Engineer: The target is a polymerase beta nucleotidyltransferase domain-containing protein from Bacteroidota, possibly just one domain: MKELRLDIKPRAHITRYVFGSAVYSDTPSDIDVAIIYDRQYVSVEDAIAYRRALVNEMRVLNSMMIDAILLSMEEEMEMAFLENAKYLAF

The starting nanobody, numbered sequentially, is: QVQLQESGGGLVQPGGSLRLSCAASGSISKHNVMGWYRQTPGNQRELVATINVLGSEVYADSLKGRFTISRENAENTVYLQMNSLKPEDTAIYYCKYEDLLEPPGRNKYWGQGTQVTVSS

In silico complex, binder last:
């Protein structure tokens, strides 16, 4: 698994996961990230800003392309996006 | 821009089968969801099934077991196999594509719809 570098800490009501090839390889070509937020406590605007900051920092610190999806908890429940994927919280 | 081409609809007798196809072309994102919705006159579109690029499938509860969704990621094509068709399945079936990498206002695209009619 690729070791991910970032300074931005987990935030209340926002959970972040790595998935895809970065879970299985030390040398992935890019890093896939899922960011799940609780709309009851985090506005969509704040979630977008969080995603932007995270992607920018991770791209710089890891020198890699970051593909980040942003879903509310309700959207993930409806889509089951991560249900059949291997992922790790970070 | 994403373009969706639907095919496979038509007239079929009760108990019969149909396979719908939807090919997406254009600016296809790495992470997307494709699926099928259906609509009868006077009603809202309802979910039939969705599938993401990772193979995770979601079905409307009432249709589980009779309908199967699948996709070919290399061709950006989703299929809906409809078995044991009933007159209640008569509807316009719409393909939907959603790009998950462009929040907010994530790009959502709809096909023009294909008619499925189940009647003797």

Analyst: Every structure and outcome here is computed, and none has been confirmed by experiment.

Engineer: Is the variant with E98G and L100I, both in CDR3, predicted to be a weaker or stronger partner?

Analyst: Much weaker, it appears. Originally, binder Leu100 rests against the target's hydrophobic Ile69, Met79 and Phe81, while Glu98 grazes Met79. The candidate cannot be placed reliably, so neither mutation can be singled out. The starting design remains the baseline.

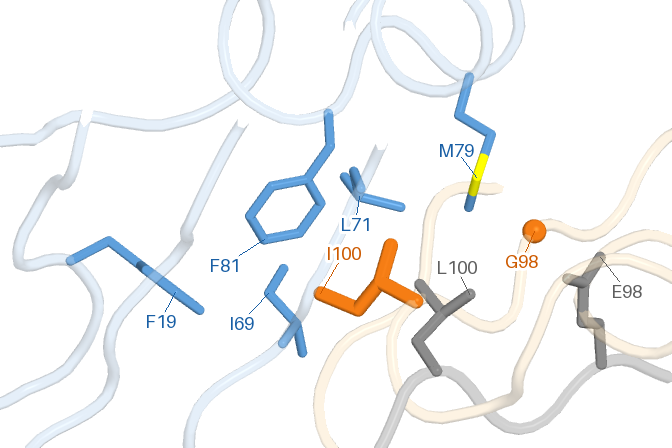
L100I and E98G near target Ile69, Met79 and Phe81, with old side chains gray, new ones orange and the target blue. Each close-up shows one of several predicted models, with close polar atoms joined by dashes; the discussion ignores those that don't recur across predictions.

Engineer: Hypothetically, would V58F in CDR2 with L101F make binding worse or better?

Analyst: Worse, by prediction. Binder Val58 touches target Met79, and Leu101 lies against target Asp67 and Ala68, its backbone hydrogen-bonding to Arg51. The larger rings may crowd these sites, but there is no dependable pose to check.

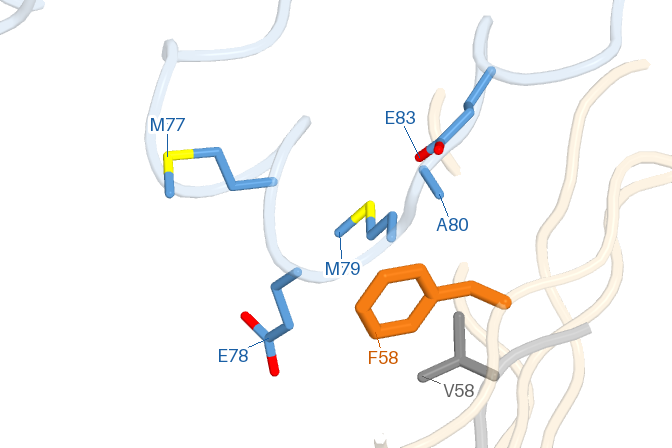
V58F near target Glu78, Met79 and Ala80.

Engineer: Is the variant with L54R in CDR2 and L101T expected to bind worse?

Analyst: No, about equally, so the baseline stands. Binder Arg54 trades leucine's packing against target Phe19 and Phe81 for a hydrogen bond to the Phe81 backbone and contact with Ala85. Thr101 keeps the bond to target Arg51 but loses leucine's packing. Gains and losses may cancel.

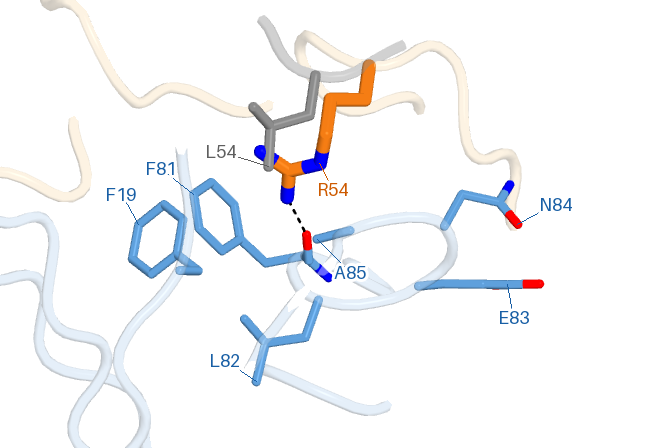
L54R near target Phe19, Phe81 and Ala85.

Engineer: Do S56G and E102Q make a weaker or stronger partner in the prediction?

Analyst: Stronger, it appears, and this becomes the baseline. Binder position 56 gives up its hydrogen bond to the target's Ala80 backbone, while 102 has no lasting contact either way. Binder Val33 gains target Met79, and Asn52 loses its bond to the Phe81 backbone. These contacts don't readily explain the gain.

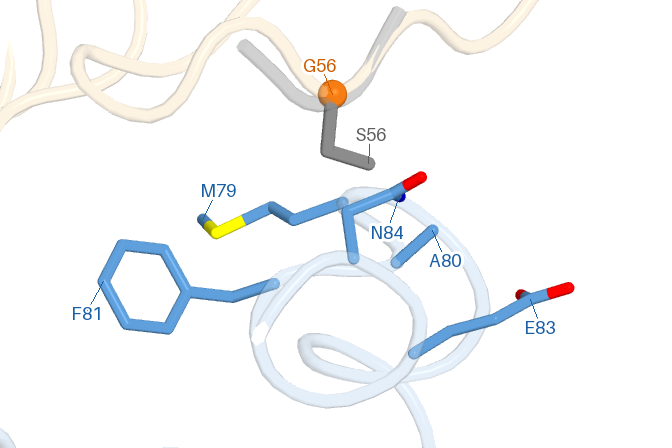
S56G near target Ala80 and Asn84.

Engineer: Would N52S alone make predicted binding worse or better?

Analyst: Better, and it is carried forward. Both residues at this CDR2 position lie against target Phe81, and binder Val33 actually loses Met79. With asparagine's hydrogen bond already gone, the smaller serine may simply fit more easily.

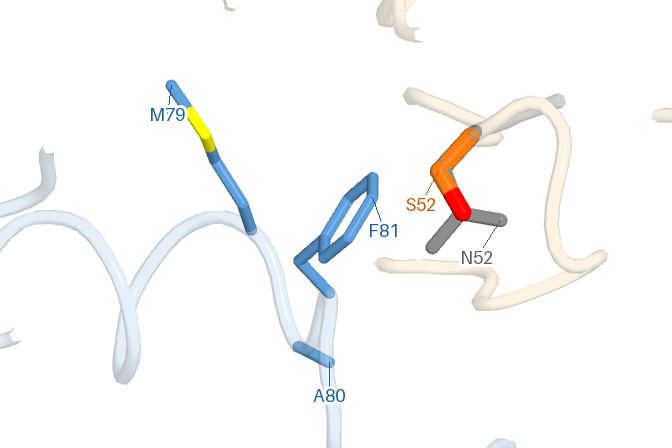
N52S near target Met79, Ala80 and Phe81.

Engineer: Is the variant with K30R in CDR1 and L100F expected to bind worse?

Analyst: Yes, far worse. Binder Lys30 forms salt bridges with target Asp30, Asp32 and Asp67, and Leu100 occupies the hydrophobic patch. The mutations preserve charge and greasiness respectively, yet no credible pose emerges. Either change in shape could be responsible.

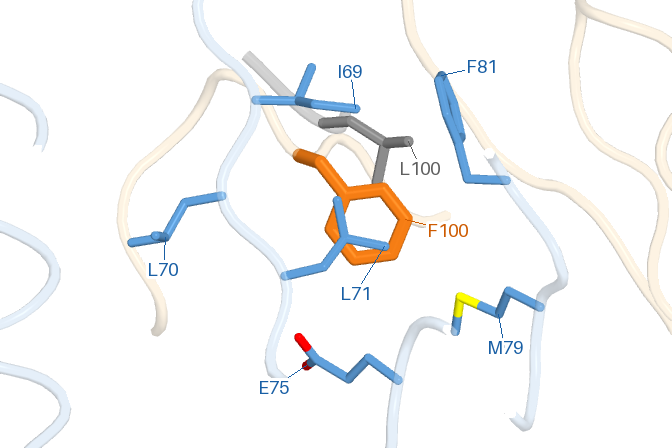
L100F near target Ile69, Met79 and Phe81.

Engineer: Is L54R with L101F a weaker or stronger modelled partner?

Analyst: Much weaker, it appears. Binder Arg54 keeps target Phe19 and Phe81 and adds hydrogen bonds to the Phe81 and Lys86 backbones. Phe101 leaves target Asp67, Ala68 and Ile69 to lean on Arg51 and pair with the Leu70 backbone. Arg54 was tolerated alongside Thr101, which casts suspicion on Phe101, although the baseline has since changed.

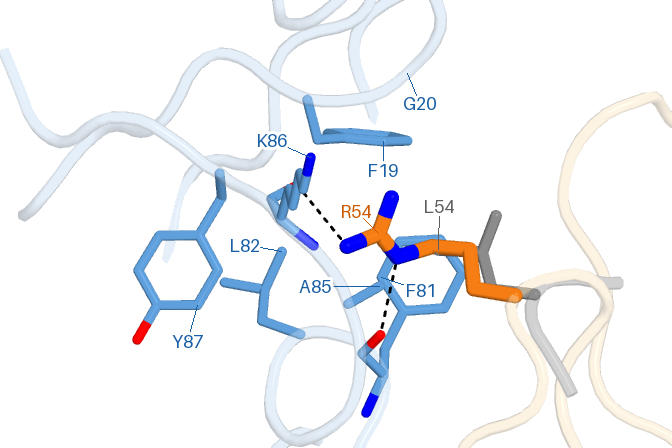
L54R near target Phe19, Phe81, Ala85 and Lys86.

Engineer: Hypothetically, would R106G in CDR3 make binding worse or better?

Analyst: Far worse, in the prediction. Binder Arg106 pairs with target Glu75 in the starting design, but has no persistent contact in this baseline, and neither does glycine. Contacts leave the drop unexplained; perhaps arginine supports the loop's shape or charge.

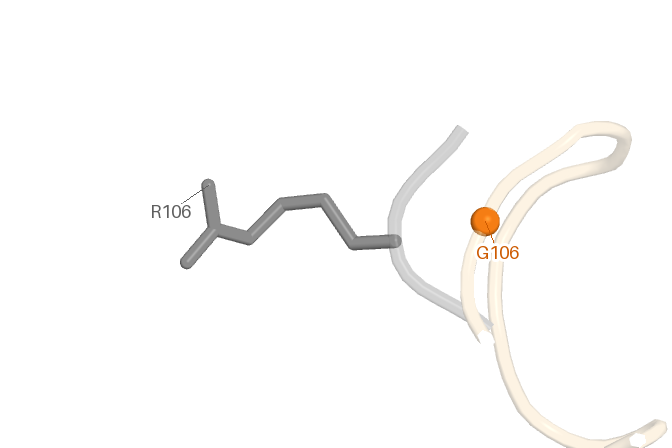
R106G, with no target residue near enough to be drawn.

Engineer: Is the variant with E57G and E98V predicted to bind worse?

Analyst: No, better, making it the new baseline. Binder Val98 settles against target Met79, which glutamate only brushed, while position 57 loses a faint touch with target Asn84. Binder Val33 regains Met79 as Leu100 leaves it, and framework Tyr37 hydrogen-bonds to target Glu78. Valine plausibly suits methionine, and shedding negative charge may help near an acidic surface, but the mutations share the credit.

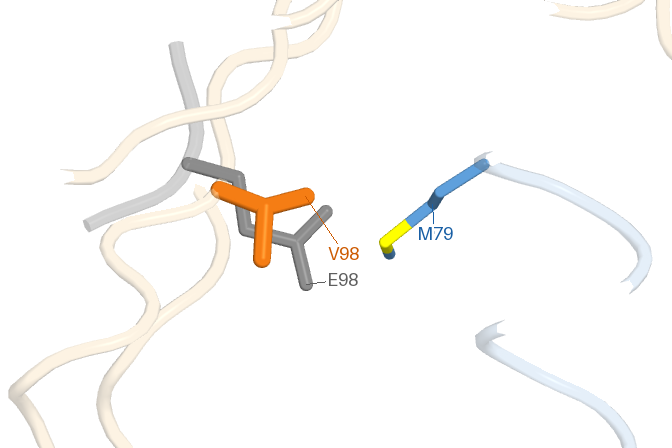
E98V beside target Met79.

Engineer: Do V53A and P104G make a weaker or stronger predicted partner?

Analyst: Much weaker, it appears. Binder Pro104 nestles against target Val44, Ile48 and Leu70, whereas glycine only skims Ile48. Ala53 loses valine's marginal contact with target Phe81. Reduced packing and a looser CDR3 may outweigh a new backbone bond between binder Leu100 and target Leu70.

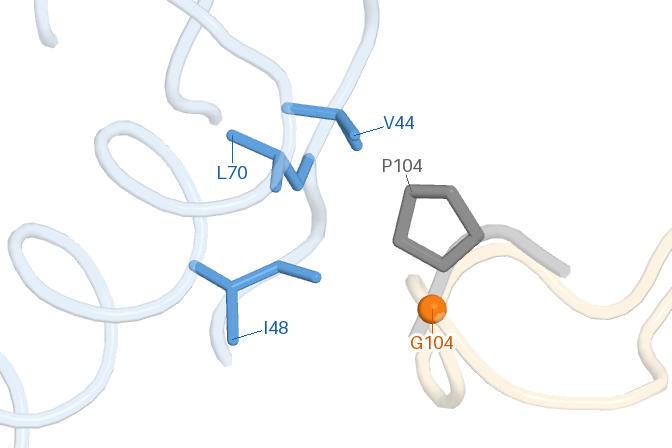
P104G near target Val44, Ile48 and Leu70.

Engineer: Would L54F with V58T make modelled binding worse or better?

Analyst: Better, and both join the baseline. Binder Leu54 reaches target Phe81 and Ala85 here, and phenylalanine extends that to Phe19 and Asn84. Thr58 gives up valine's contact with target Met79 and Ala80 but hydrogen-bonds to the Glu78 backbone. An aromatic ring among aromatics and a hydroxyl beside exposed backbone both make sense, though neither is tested alone.

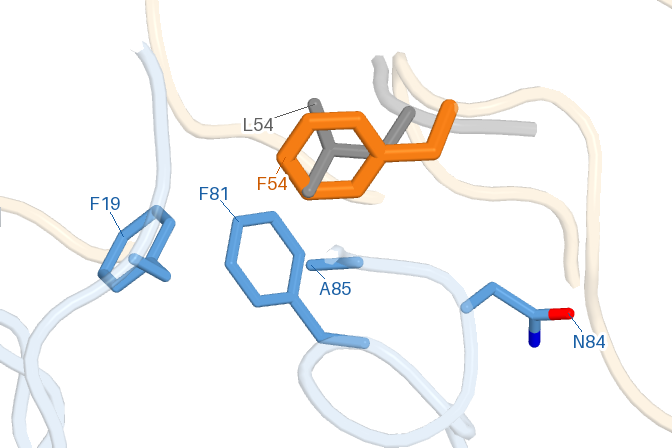
L54F near target Phe19, Phe81, Asn84 and Ala85.

Engineer: Is the variant with L100A and P104S expected to bind worse?

Analyst: No, about equally, and it is not kept. Binder Ala100 loses target Leu71, retains Ile69 and Phe81, and bonds backbone to backbone with Leu70. Ser104 swaps proline's packing for a hydrogen bond to target Glu75, and binder Lys96 gains a salt bridge to Glu78. Polar contacts may offset the lost packing.

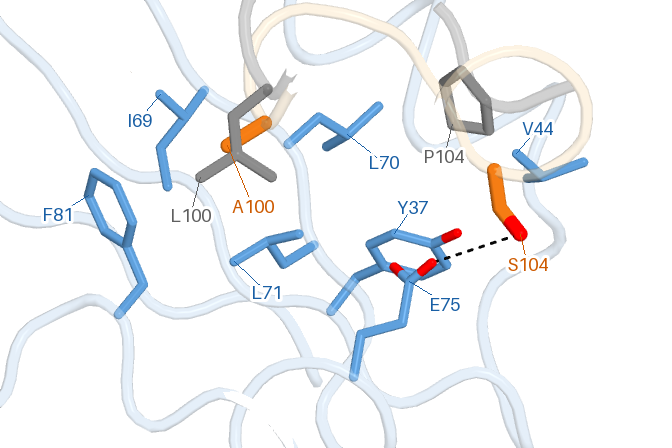
L100A and P104S near target Val44, Ile69, Leu70, Glu75 and Phe81.

Engineer: Are F54V and G57P predicted to give a weaker or stronger partner?

Analyst: Weaker, it appears. Binder Val54 loses all the contacts the ring made, probably because it is too short. Pro57 loses glycine's light touches around target Ala80 and may constrain CDR2. Binder Thr50 also drops its bond to the target's Glu78 backbone.

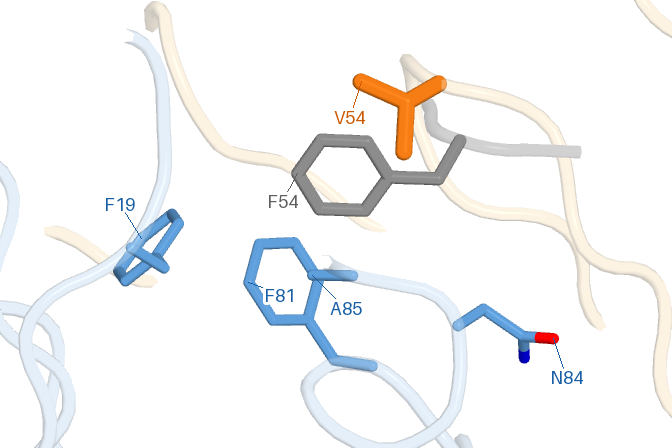
F54V near target Phe19, Phe81, Asn84 and Ala85.

Engineer: Hypothetically, would P103L in CDR3 make binding worse or better?

Analyst: Neither, by prediction, so the baseline stays. Binder Leu103 reaches target Ile48, where proline had no regular contact. An added hydrophobic contact need not bring a benefit.

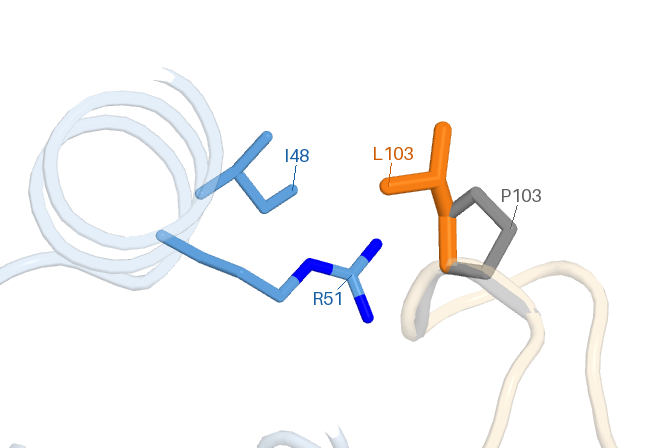
P103L near target Ile48 and Arg51.

Engineer: Is the variant with V33L and L100F expected to bind worse?

Analyst: Yes, far worse. Binder Phe100 keeps leucine's partners and adds target Met79 and a backbone bond to Leu70. However, Leu33 in CDR1 loses target Phe81, and binder Thr50 loses its bond to Glu78. Enlarging both side chains may overfill their shared patch.

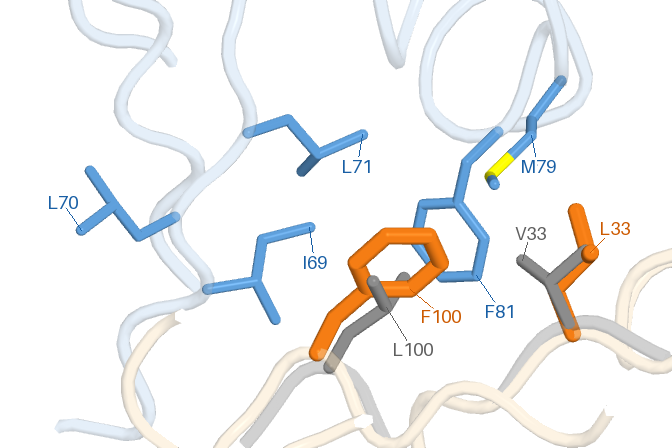
L100F and V33L near target Ile69, Leu71, Met79 and Phe81.

Engineer: Is S52H with L100V a weaker or stronger partner in the prediction?

Analyst: Much weaker, it appears. Binder His52 stays against target Phe81 and hydrogen-bonds to the Ala80 backbone. Val100 retains leucine's partners and bonds to the target's Leu70 backbone. Minor contacts vanish elsewhere, hardly explaining so large a fall. Histidine's bulk or valine's branching could be at fault.

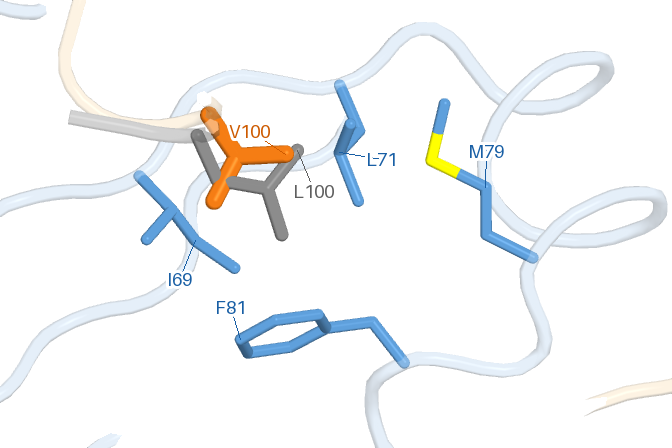
L100V near target Ile69, Leu71, Met79 and Phe81.

Engineer: Would V33P with T50V make predicted binding worse or better?

Analyst: Far worse. Binder Pro33 keeps target Met79 but loses Phe81. Val50 in CDR2 lacks threonine's hydroxyl and loses the bond to the target's Glu78 backbone, while binder Tyr37 stops packing against Glu78. Either mutation could account for the drop.

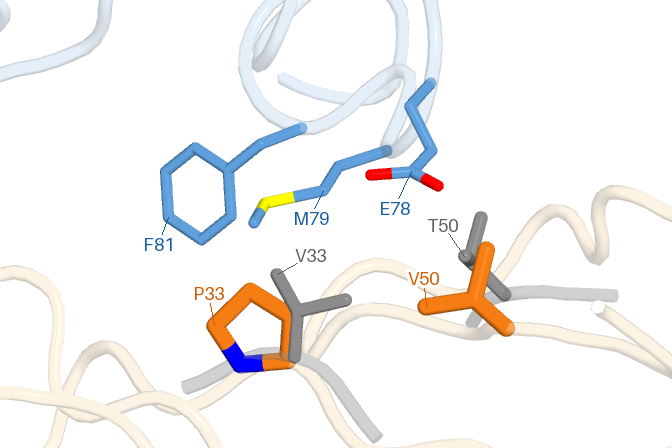
V33P and T50V near target Glu78, Met79 and Phe81.

Engineer: Which design is best overall?

Analyst: The one carrying N52S, L54F, S56G, E57G, V58T, E98V and E102Q. It is predicted to bind far better than the start, with a confidently modelled interface: QVQLQESGGGLVQPGGSLRLSCAASGSISKHNVMGWYRQTPGNQRELVATISVFGGGTYADSLKGRFTISRENAENTVYLQMNSLKPEDTAIYYCKYVDLLQPPGRNKYWGQGTQVTVSS

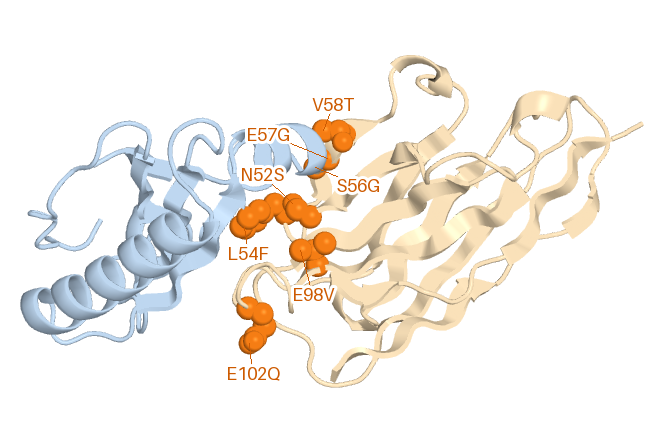
The final complex, with the target pale blue, the binder pale orange and side chains that differ from the start as orange spheres.

Engineer: What does this target want from a binder?

Analyst: The predictions favor close-fitting coverage of target Phe19, Ile69, Met79 and Phe81. The binder supplies it through His31, valines at 33 and 98, a small serine at 52, an aromatic ring at 54 and Leu100. Leu101 lies against target Asp67 and Ile69, and Pro104 covers Val44, Ile48 and Leu70, although Ala100 with Ser104 does about as well.

Around that core, they favor polar partners for the target's acidic residues: binder Lys30 for the aspartate cluster, Lys108 for Glu75, and the hydroxyls of Tyr37, Thr50 and Thr58 for Glu78 and its backbone. Binder Arg106 is worth keeping despite its lack of lasting contact.

The clearest thing to avoid is glycine at 106. Candidates also fare poorly with phenylalanine at 100 or 101, isoleucine or valine at 100, glycine at 104, valine at 50 or 54, or replacements for Val33, though each of those comes paired with another mutation.